Methionine is the signature residue of this site on PCu(A)C, a copper chaperone from Actinomycetes. Its flexible, nonpolar side chain recurs across the strands that face the binder, a nanobody.

Target sequence: MQFRHALIAAAAALSLAACGTASAPAAAPGASSSPRPSGPALSITDPWVKTAAKGMSAAFGTLTNTSGQDITVLSASTPVSPMVELHETVEDGGKSVMRAKDGGFVVPAGGTLELKPGGNHIMLMGLKEPVLPGAEVSFSLALAGGGTMEFTAVGKDFAGANETYQPGHGG

Starting nanobody: EVQLVESGGGLVQPGRSLTLSCAASGSGFESAYMGWYRQAPGKQRELVAAIYGRYKEYADSVKGRFTISRDNAKNSIYLQMNSLRPEDTALYYCARQDTFFAPKIYWGQGTQVTVSS

A model of the two together, with the target as the first chain:
């Protein structure tokens, strides 16, 4: 019978230490912090902007969403253009049609959205200055639910969009 | 197949006005990048005006004098040219790209505008 009282006293000391540790995790003020708070859930890989002397251009790259829920990009802005639109490509009657994306880009939970020439893209209109090869162009994406994602794209030549007319009679 | 039919060119005195028209065939007109280009003798072809959705762009030399417009019901674009000058003399082409990045540019035959006294 003597050893049972000693064991009870030692066990009480150990249970006090365990209770102190257990209460600390419950005091997290962030029910809102259940998800991992570090690092941006939305990122972009290989962002680039077509070079242009003036007028119109576009920005490209691959958006990646590492969160467990869809992220909607509502709009984009950049200091170099007063008019920026998010464009999509849709299939209509077996034909691809490009248009401004009403409601913005949706990047699926845990997925990606590719922005490419001839596909979805960020259109720049009314350029205030040239985009030269190697130029760094800042962008800000406005997200649904608030917040932004900022990135820098690099000016890159792209030969597919310029209208070089080969006339039947140049002179 | 996209075809572009231009009209409205002619000989006019300086300070007068002309309206160029371009009727486009083929589907997807509303989403197309459309424009007017011109080529004067001995010069390179240059963009005069472009339209894409609500966005309009003009060459500096014509800004304030020329207006591009679009009528989706008629599949047509227009160039209203006011206060014409001798340096506006050129062959004017309608152009279409089905998207901004499409490699194919469709061209009309051109319509001559000559501004001289």

All structures here are computed, as is every verdict on whether a mutation strengthens, weakens or maintains binding; nothing is measured. Numbering is sequential along each chain and follows no antibody scheme. Each variant is built on the best design so far and compared with it.

## Position 97

Q97, in the binder's CDR3 loop, only grazes target A161. What does Q to M at position 97 do?

Predicted binding is about the same, so the starting design stays. M97 finds no lasting contact, which suggests that a nonpolar side chain has little to reach here. Elsewhere, binder D98 meets target K95 and forms a backbone hydrogen bond with target M98, binder R45 gains target P167, and binder Y52 loses target M56.

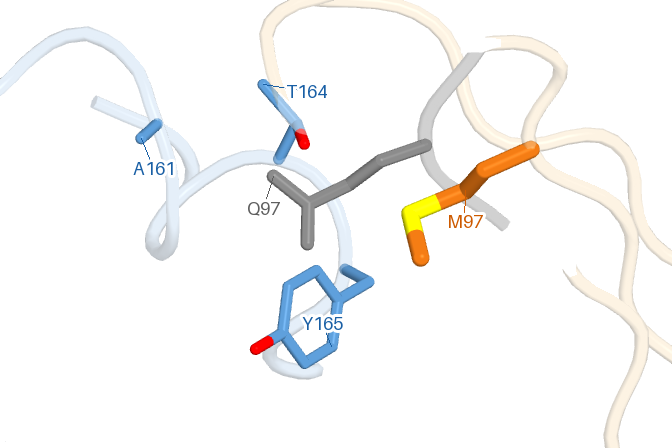
Q to M at position 97 near target A161, T164 and Y165, with the old side chain gray, the new one orange and target residues blue. Throughout, dashed lines are the polar contacts of just the one model drawn; the description keeps to bonds found in a majority of the models.

## Position 101

The ring of binder F101, in CDR3, lies against target A58, F60, P117, H121 and F158. How does F to T at position 101 fare?

The mutation is expected to reduce affinity and is set aside. The variant cannot be placed reliably on the target, so its contacts are unknown. A small, polar threonine probably cannot cover the largely nonpolar surface that the ring spans.

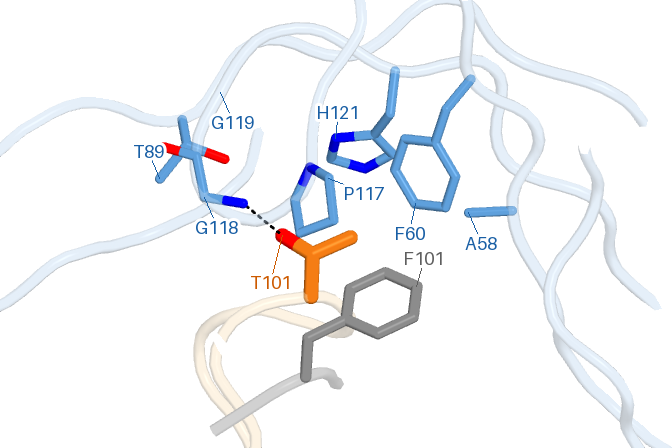
F to T at position 101, with target A58, F60, P117 and H121.

## Position 27

Binder S27, in CDR1, brushes target K95. What follows from S to E at position 27?

The change is computed to be roughly neutral, and serine stays. E27 makes a backbone hydrogen bond to target K95, but no salt bridge appears despite the opposite charges. At the edge of an interface, such a bond may be worth little more than the bond to water it replaces.

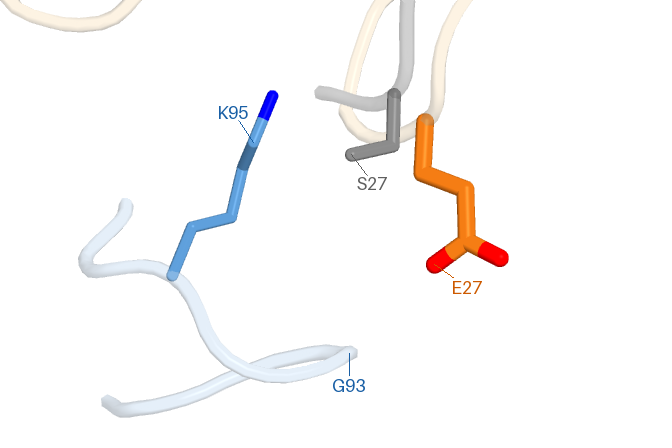
S to E at position 27, with target G93 and K95.

## Positions 31, 52 and 97

In the binder, S31 of CDR1 skims target V97 and M98, Y52 of CDR2 rests on target M56 and H87, and Q97 just reaches target A161. What comes of combining S to Y at position 31, Y to F at position 52 and Q to K at position 97?

Together they are predicted to stabilize the complex, and this variant becomes the best design so far. Y31 lies against target M98 and R99, while F52 keeps the old contacts and adds target M98, M123 and M125. K97 has no regular partner, and binder framework residues R45 and W107 both gain target P167.

A larger side chain at 31 and a ring without a hydroxyl among the methionines are both plausible sources of the gain, but no mutation is tested alone.

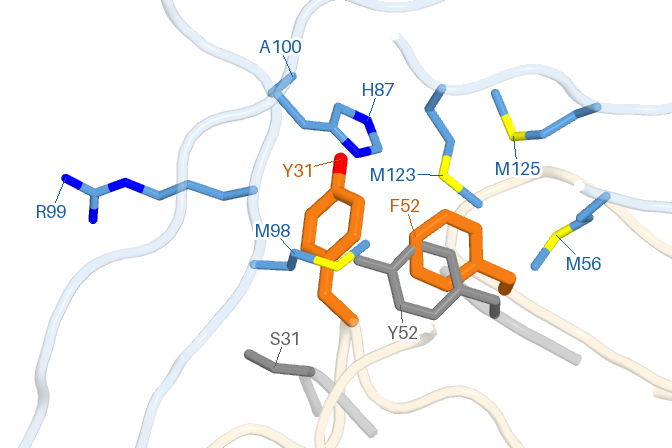
Y to F at position 52 and S to Y at position 31, with target M56, H87, M98, R99, M123 and M125.

## Position 100

Binder F100, in CDR3, sits among target M56, S57, M98 and M123. What is the effect of F to K at position 100?

Predicted binding is sharply reduced, and the mutation is dropped. The model gives no dependable arrangement for this complex. The likely cost is a charge placed among methionines, where lysine would give up water without finding an acidic partner.

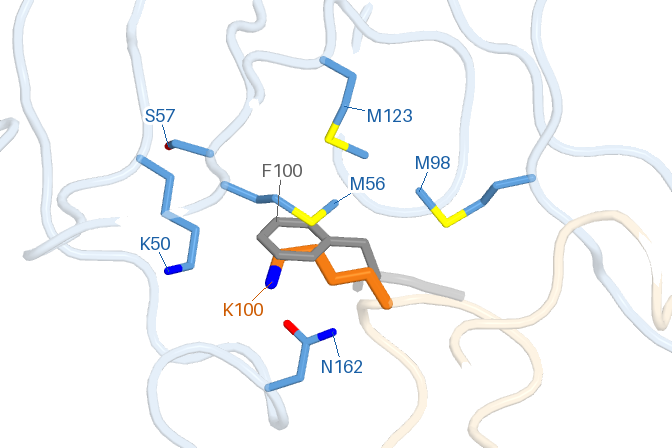
F to K at position 100, with target K50, M56, S57, M98 and M123.

## Position 103

Binder P103, in CDR3, makes no consistent contact with the target. How does P to I at position 103 turn out?

It is expected to enhance affinity, and I103 is carried forward. Isoleucine has no consistent contact either, and binder R45 and W107 lose target P167, so the contacts do not explain the gain. Replacing proline may let the loop take a more suitable shape.

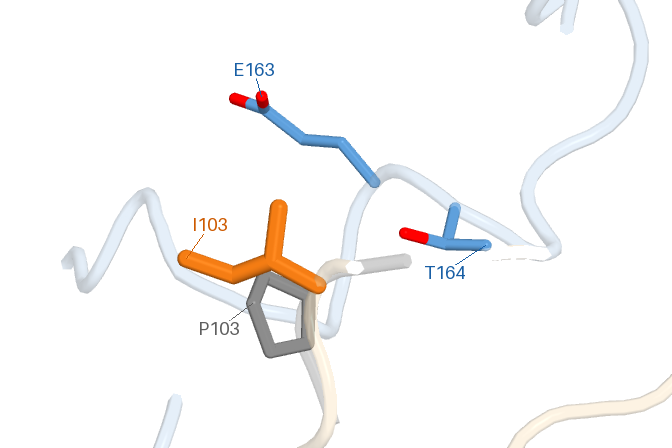
P to I at position 103, with target E163 and T164.

## Positions 27, 31 and 102

Binder Y31 now leans on target V97 and R99, while binder S27 and A102 lightly touch target K95 and A161, respectively. What happens with S to Q at position 27, Y to V at position 31 and A to M at position 102?

This variant is much less likely to bind, by the model, and is not kept. Q27 grazes target D92, V31 still meets target V97 and R99, and M102 has no stable partner. The nanobody shifts, bringing its F101 against target K50. Lost ring surface at 31 or added bulk at 102 could be responsible, but the effects cannot be separated.

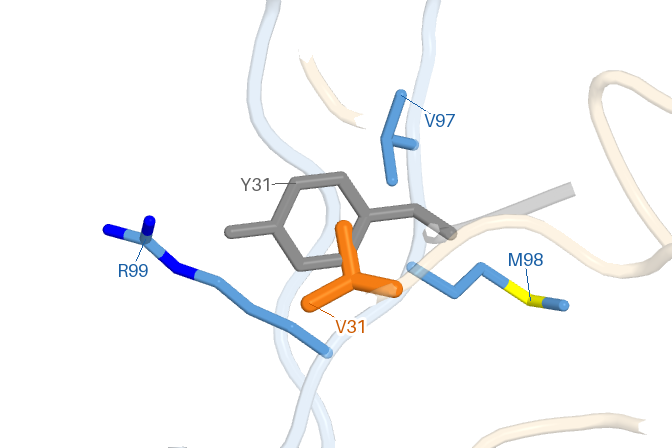
Y to V at position 31, with target V97, M98 and R99.

## Tryptophan at position 100

In the best design so far, binder F100 contacts target M56, M98 and M123. What does F to W at position 100 bring?

Predicted binding is essentially unchanged, so phenylalanine remains. W100 keeps those methionines and also reaches target K50, S57 and A161. The patch seems to accept another largely nonpolar side chain without rewarding its extra size.

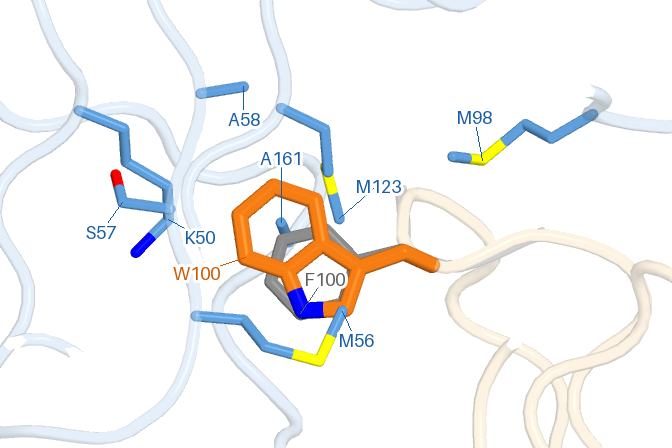
F to W at position 100, with target K50, M56, S57, M98, M123 and A161.

## Position 99

Binder T99, in CDR3, runs alongside a target strand at S96, V97 and M98. How does the complex respond to T to W at position 99?

The mutation is computed to be unfavorable and is left behind. W99 holds on to target M98 but trades S96 and V97 for G118 and A161, and binder F101 loses target H121. The bulky ring may fit poorly against the strand and disturb its neighbors in the loop.

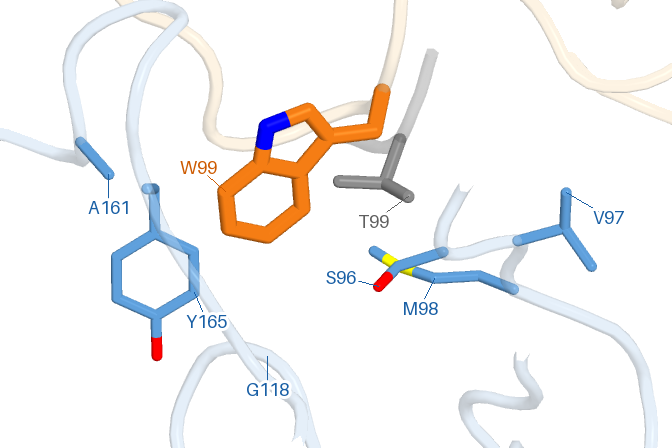
T to W at position 99, with target S96, V97, M98, G118 and A161.

## Phenylalanine at position 97

Binder K97 has no lasting contact with the target. What results from K to F at position 97?

The change is predicted to destabilize the complex severely, so lysine stays. No trustworthy placement emerges from which to read contacts. Glutamine, methionine and lysine are all flexible and all tolerated here, so a rigid ring may crowd the base of CDR3.

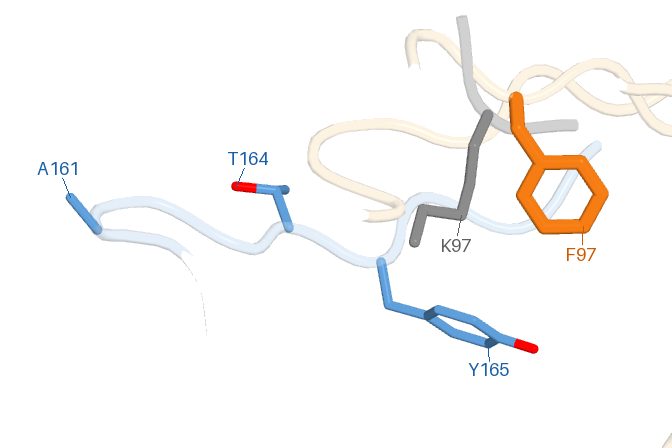
K to F at position 97, with target A161, T164 and Y165.

## Proline at position 100

Binder F100 still rests on target M56, M98 and M123. Where does F to P at position 100 lead?

Predicted binding is greatly improved, making this the best design so far. P100 itself contacts only target M56, but the nanobody settles differently. Binder F52 gains target M123, binder D98 gains target K95, and binder F101 picks up target K50 while leaving F60 and H121.

Proline restricts the backbone and may hold CDR3 in a shape that serves the surrounding residues. Taken with lysine and tryptophan, this suggests that nonpolar character and loop geometry matter more here than size.

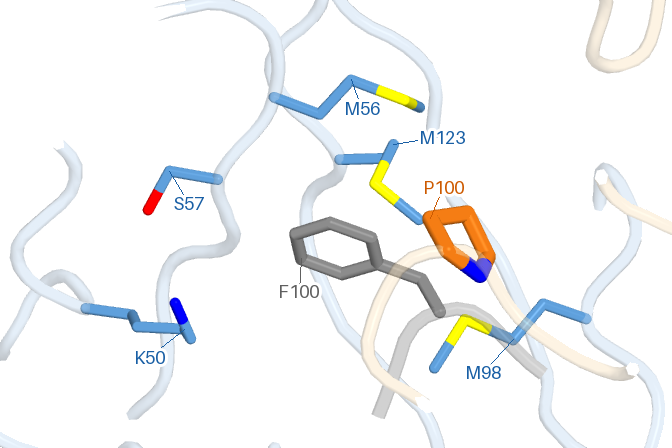
F to P at position 100, with target K50, M56, S57, M98 and M123.

## Positions 27, 54 and 106

Binder S27 skims target D92, G93 and K95. Binder R54, in CDR2, forms a salt bridge with target E85, and binder Y106, in CDR3, hydrogen bonds to target K95. What is the net effect of S to L at position 27, R to S at position 54 and Y to F at position 106?

The set is expected to reduce affinity and is discarded. L27 settles against target G93, but S54 only brushes target M83 and E85, and F106 scarcely reaches target K95. Losing the salt bridge and the hydrogen bond probably outweighs the new packing, though the share of each is unknown.

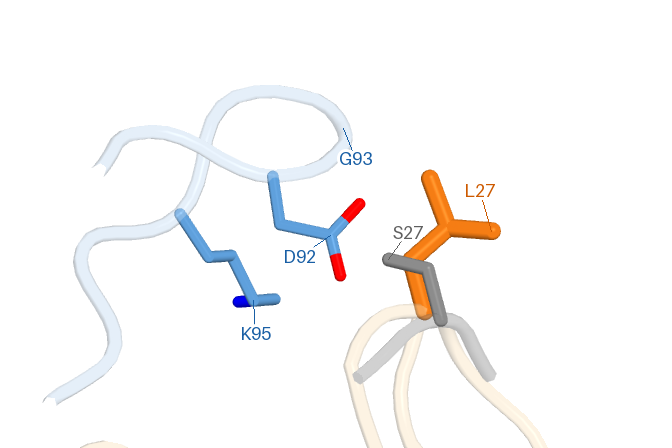
S to L at position 27, with target D92, G93 and K95.

## Leucine at position 101

Binder F101 now nestles among target K50, M56, S57, A58, M98 and M123. How does F to L at position 101 compare?

By the model, the variant is less likely to bind, and F101 is retained. L101 reaches only target S57 and M98. Binder F52 loses target M123, and binder D98 and Y106 lose their packing and hydrogen bond, respectively, with target K95. Binder Y55 does gain a hydrogen bond to the backbone of target G126. Since both leucine and threonine fall short, the position appears to need the breadth of a ring as well as nonpolar character.

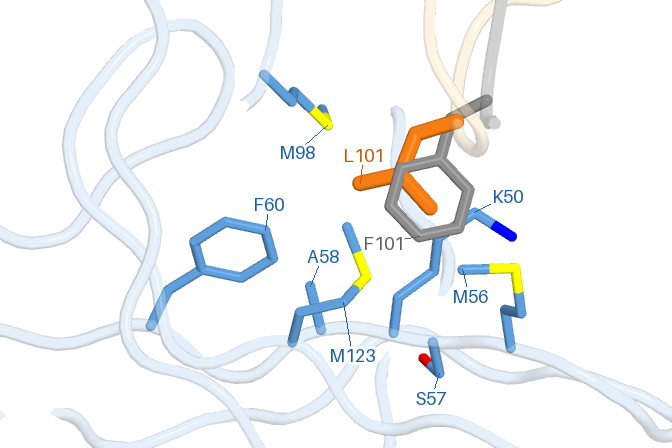
F to L at position 101, with target K50, M56, S57, A58, M98 and M123.

## Positions 98, 99 and 103

In the binder's CDR3, D98 lies against target K95 in a salt bridge, T99 contacts target M98, and I103 grazes target Y165. What do D to E at position 98, T to S at position 99 and I to P at position 103 do together?

They are predicted to destabilize the complex, and none is adopted. E98 hardly reaches target K95, S99 stays on target M98, and P103 has no regular partner. Binder R96 comes near the like charge of target K95, binder Y106 loses its hydrogen bond to that lysine, and binder F52 leaves target M123 and M125. The longer acid may upset the arrangement around the lysine, but the variant also reverses the earlier gain at 103, so the cause is uncertain.

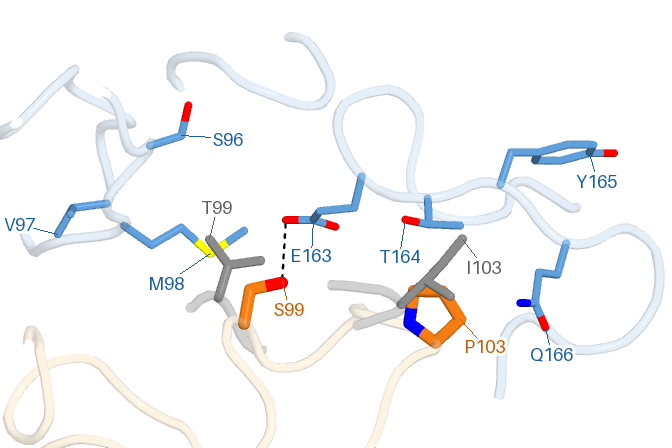
T to S at position 99 and I to P at position 103, with target S96, V97, M98 and E163 through Q166.

## Serine at position 99

Binder T99 sits against target M98. What does T to S at position 99 do alone?

It is computed to be unfavorable, so threonine stays. S99 still touches target M98, and binder P100 now does too, so the contacts offer no clear explanation. With both serine and tryptophan faring worse, threonine's compact, branched shape may be what suits this spot.

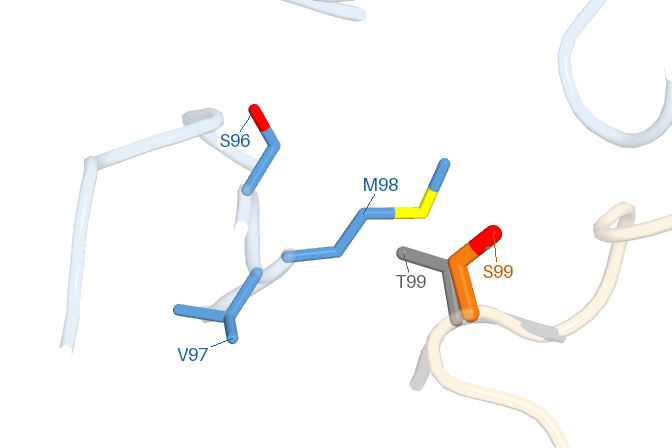
T to S at position 99, with target S96, V97 and M98.

## The resulting design

The best design overall is the variant that introduces F to P at position 100. It also carries S to Y at position 31, Y to F at position 52, Q to K at position 97 and P to I at position 103. Its predicted binding is far better than that of the start, and its interface is modelled with confidence.

Final sequence: EVQLVESGGGLVQPGRSLTLSCAASGSGFEYAYMGWYRQAPGKQRELVAAIFGRYKEYADSVKGRFTISRDNAKNSIYLQMNSLRPEDTALYYCARKDTPFAIKIYWGQGTQVTVSS

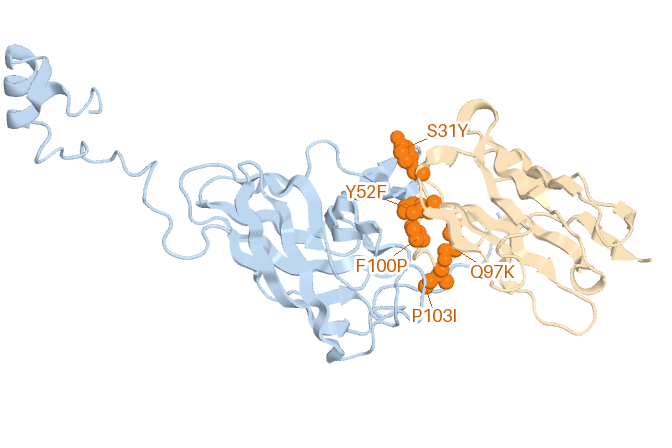
The whole final complex, with the target pale blue, the binder pale orange and the side chains that differ from the start as orange spheres.

The predictions favor a binder that covers the target's methionines with nonpolar rings. Binder F52 and F101 form the center, together spanning target M56, M98, M123 and M125. Binder Y33 and Y55 add to the cover of target M56, and binder Y31 lies on target V97 and R99. In CDR3, the model prefers threonine at 99, proline at 100 and isoleucine at 103, probably for loop shape as much as for contact.

Around this center, the favored design keeps complementary polar partners: binder R54 for target E85, and binder D98 and Y106 for target K95. The predictions argue against lysine at binder position 100, a smaller side chain at 101, a bulky ring at 97 or 99, and even trimming 99 to serine.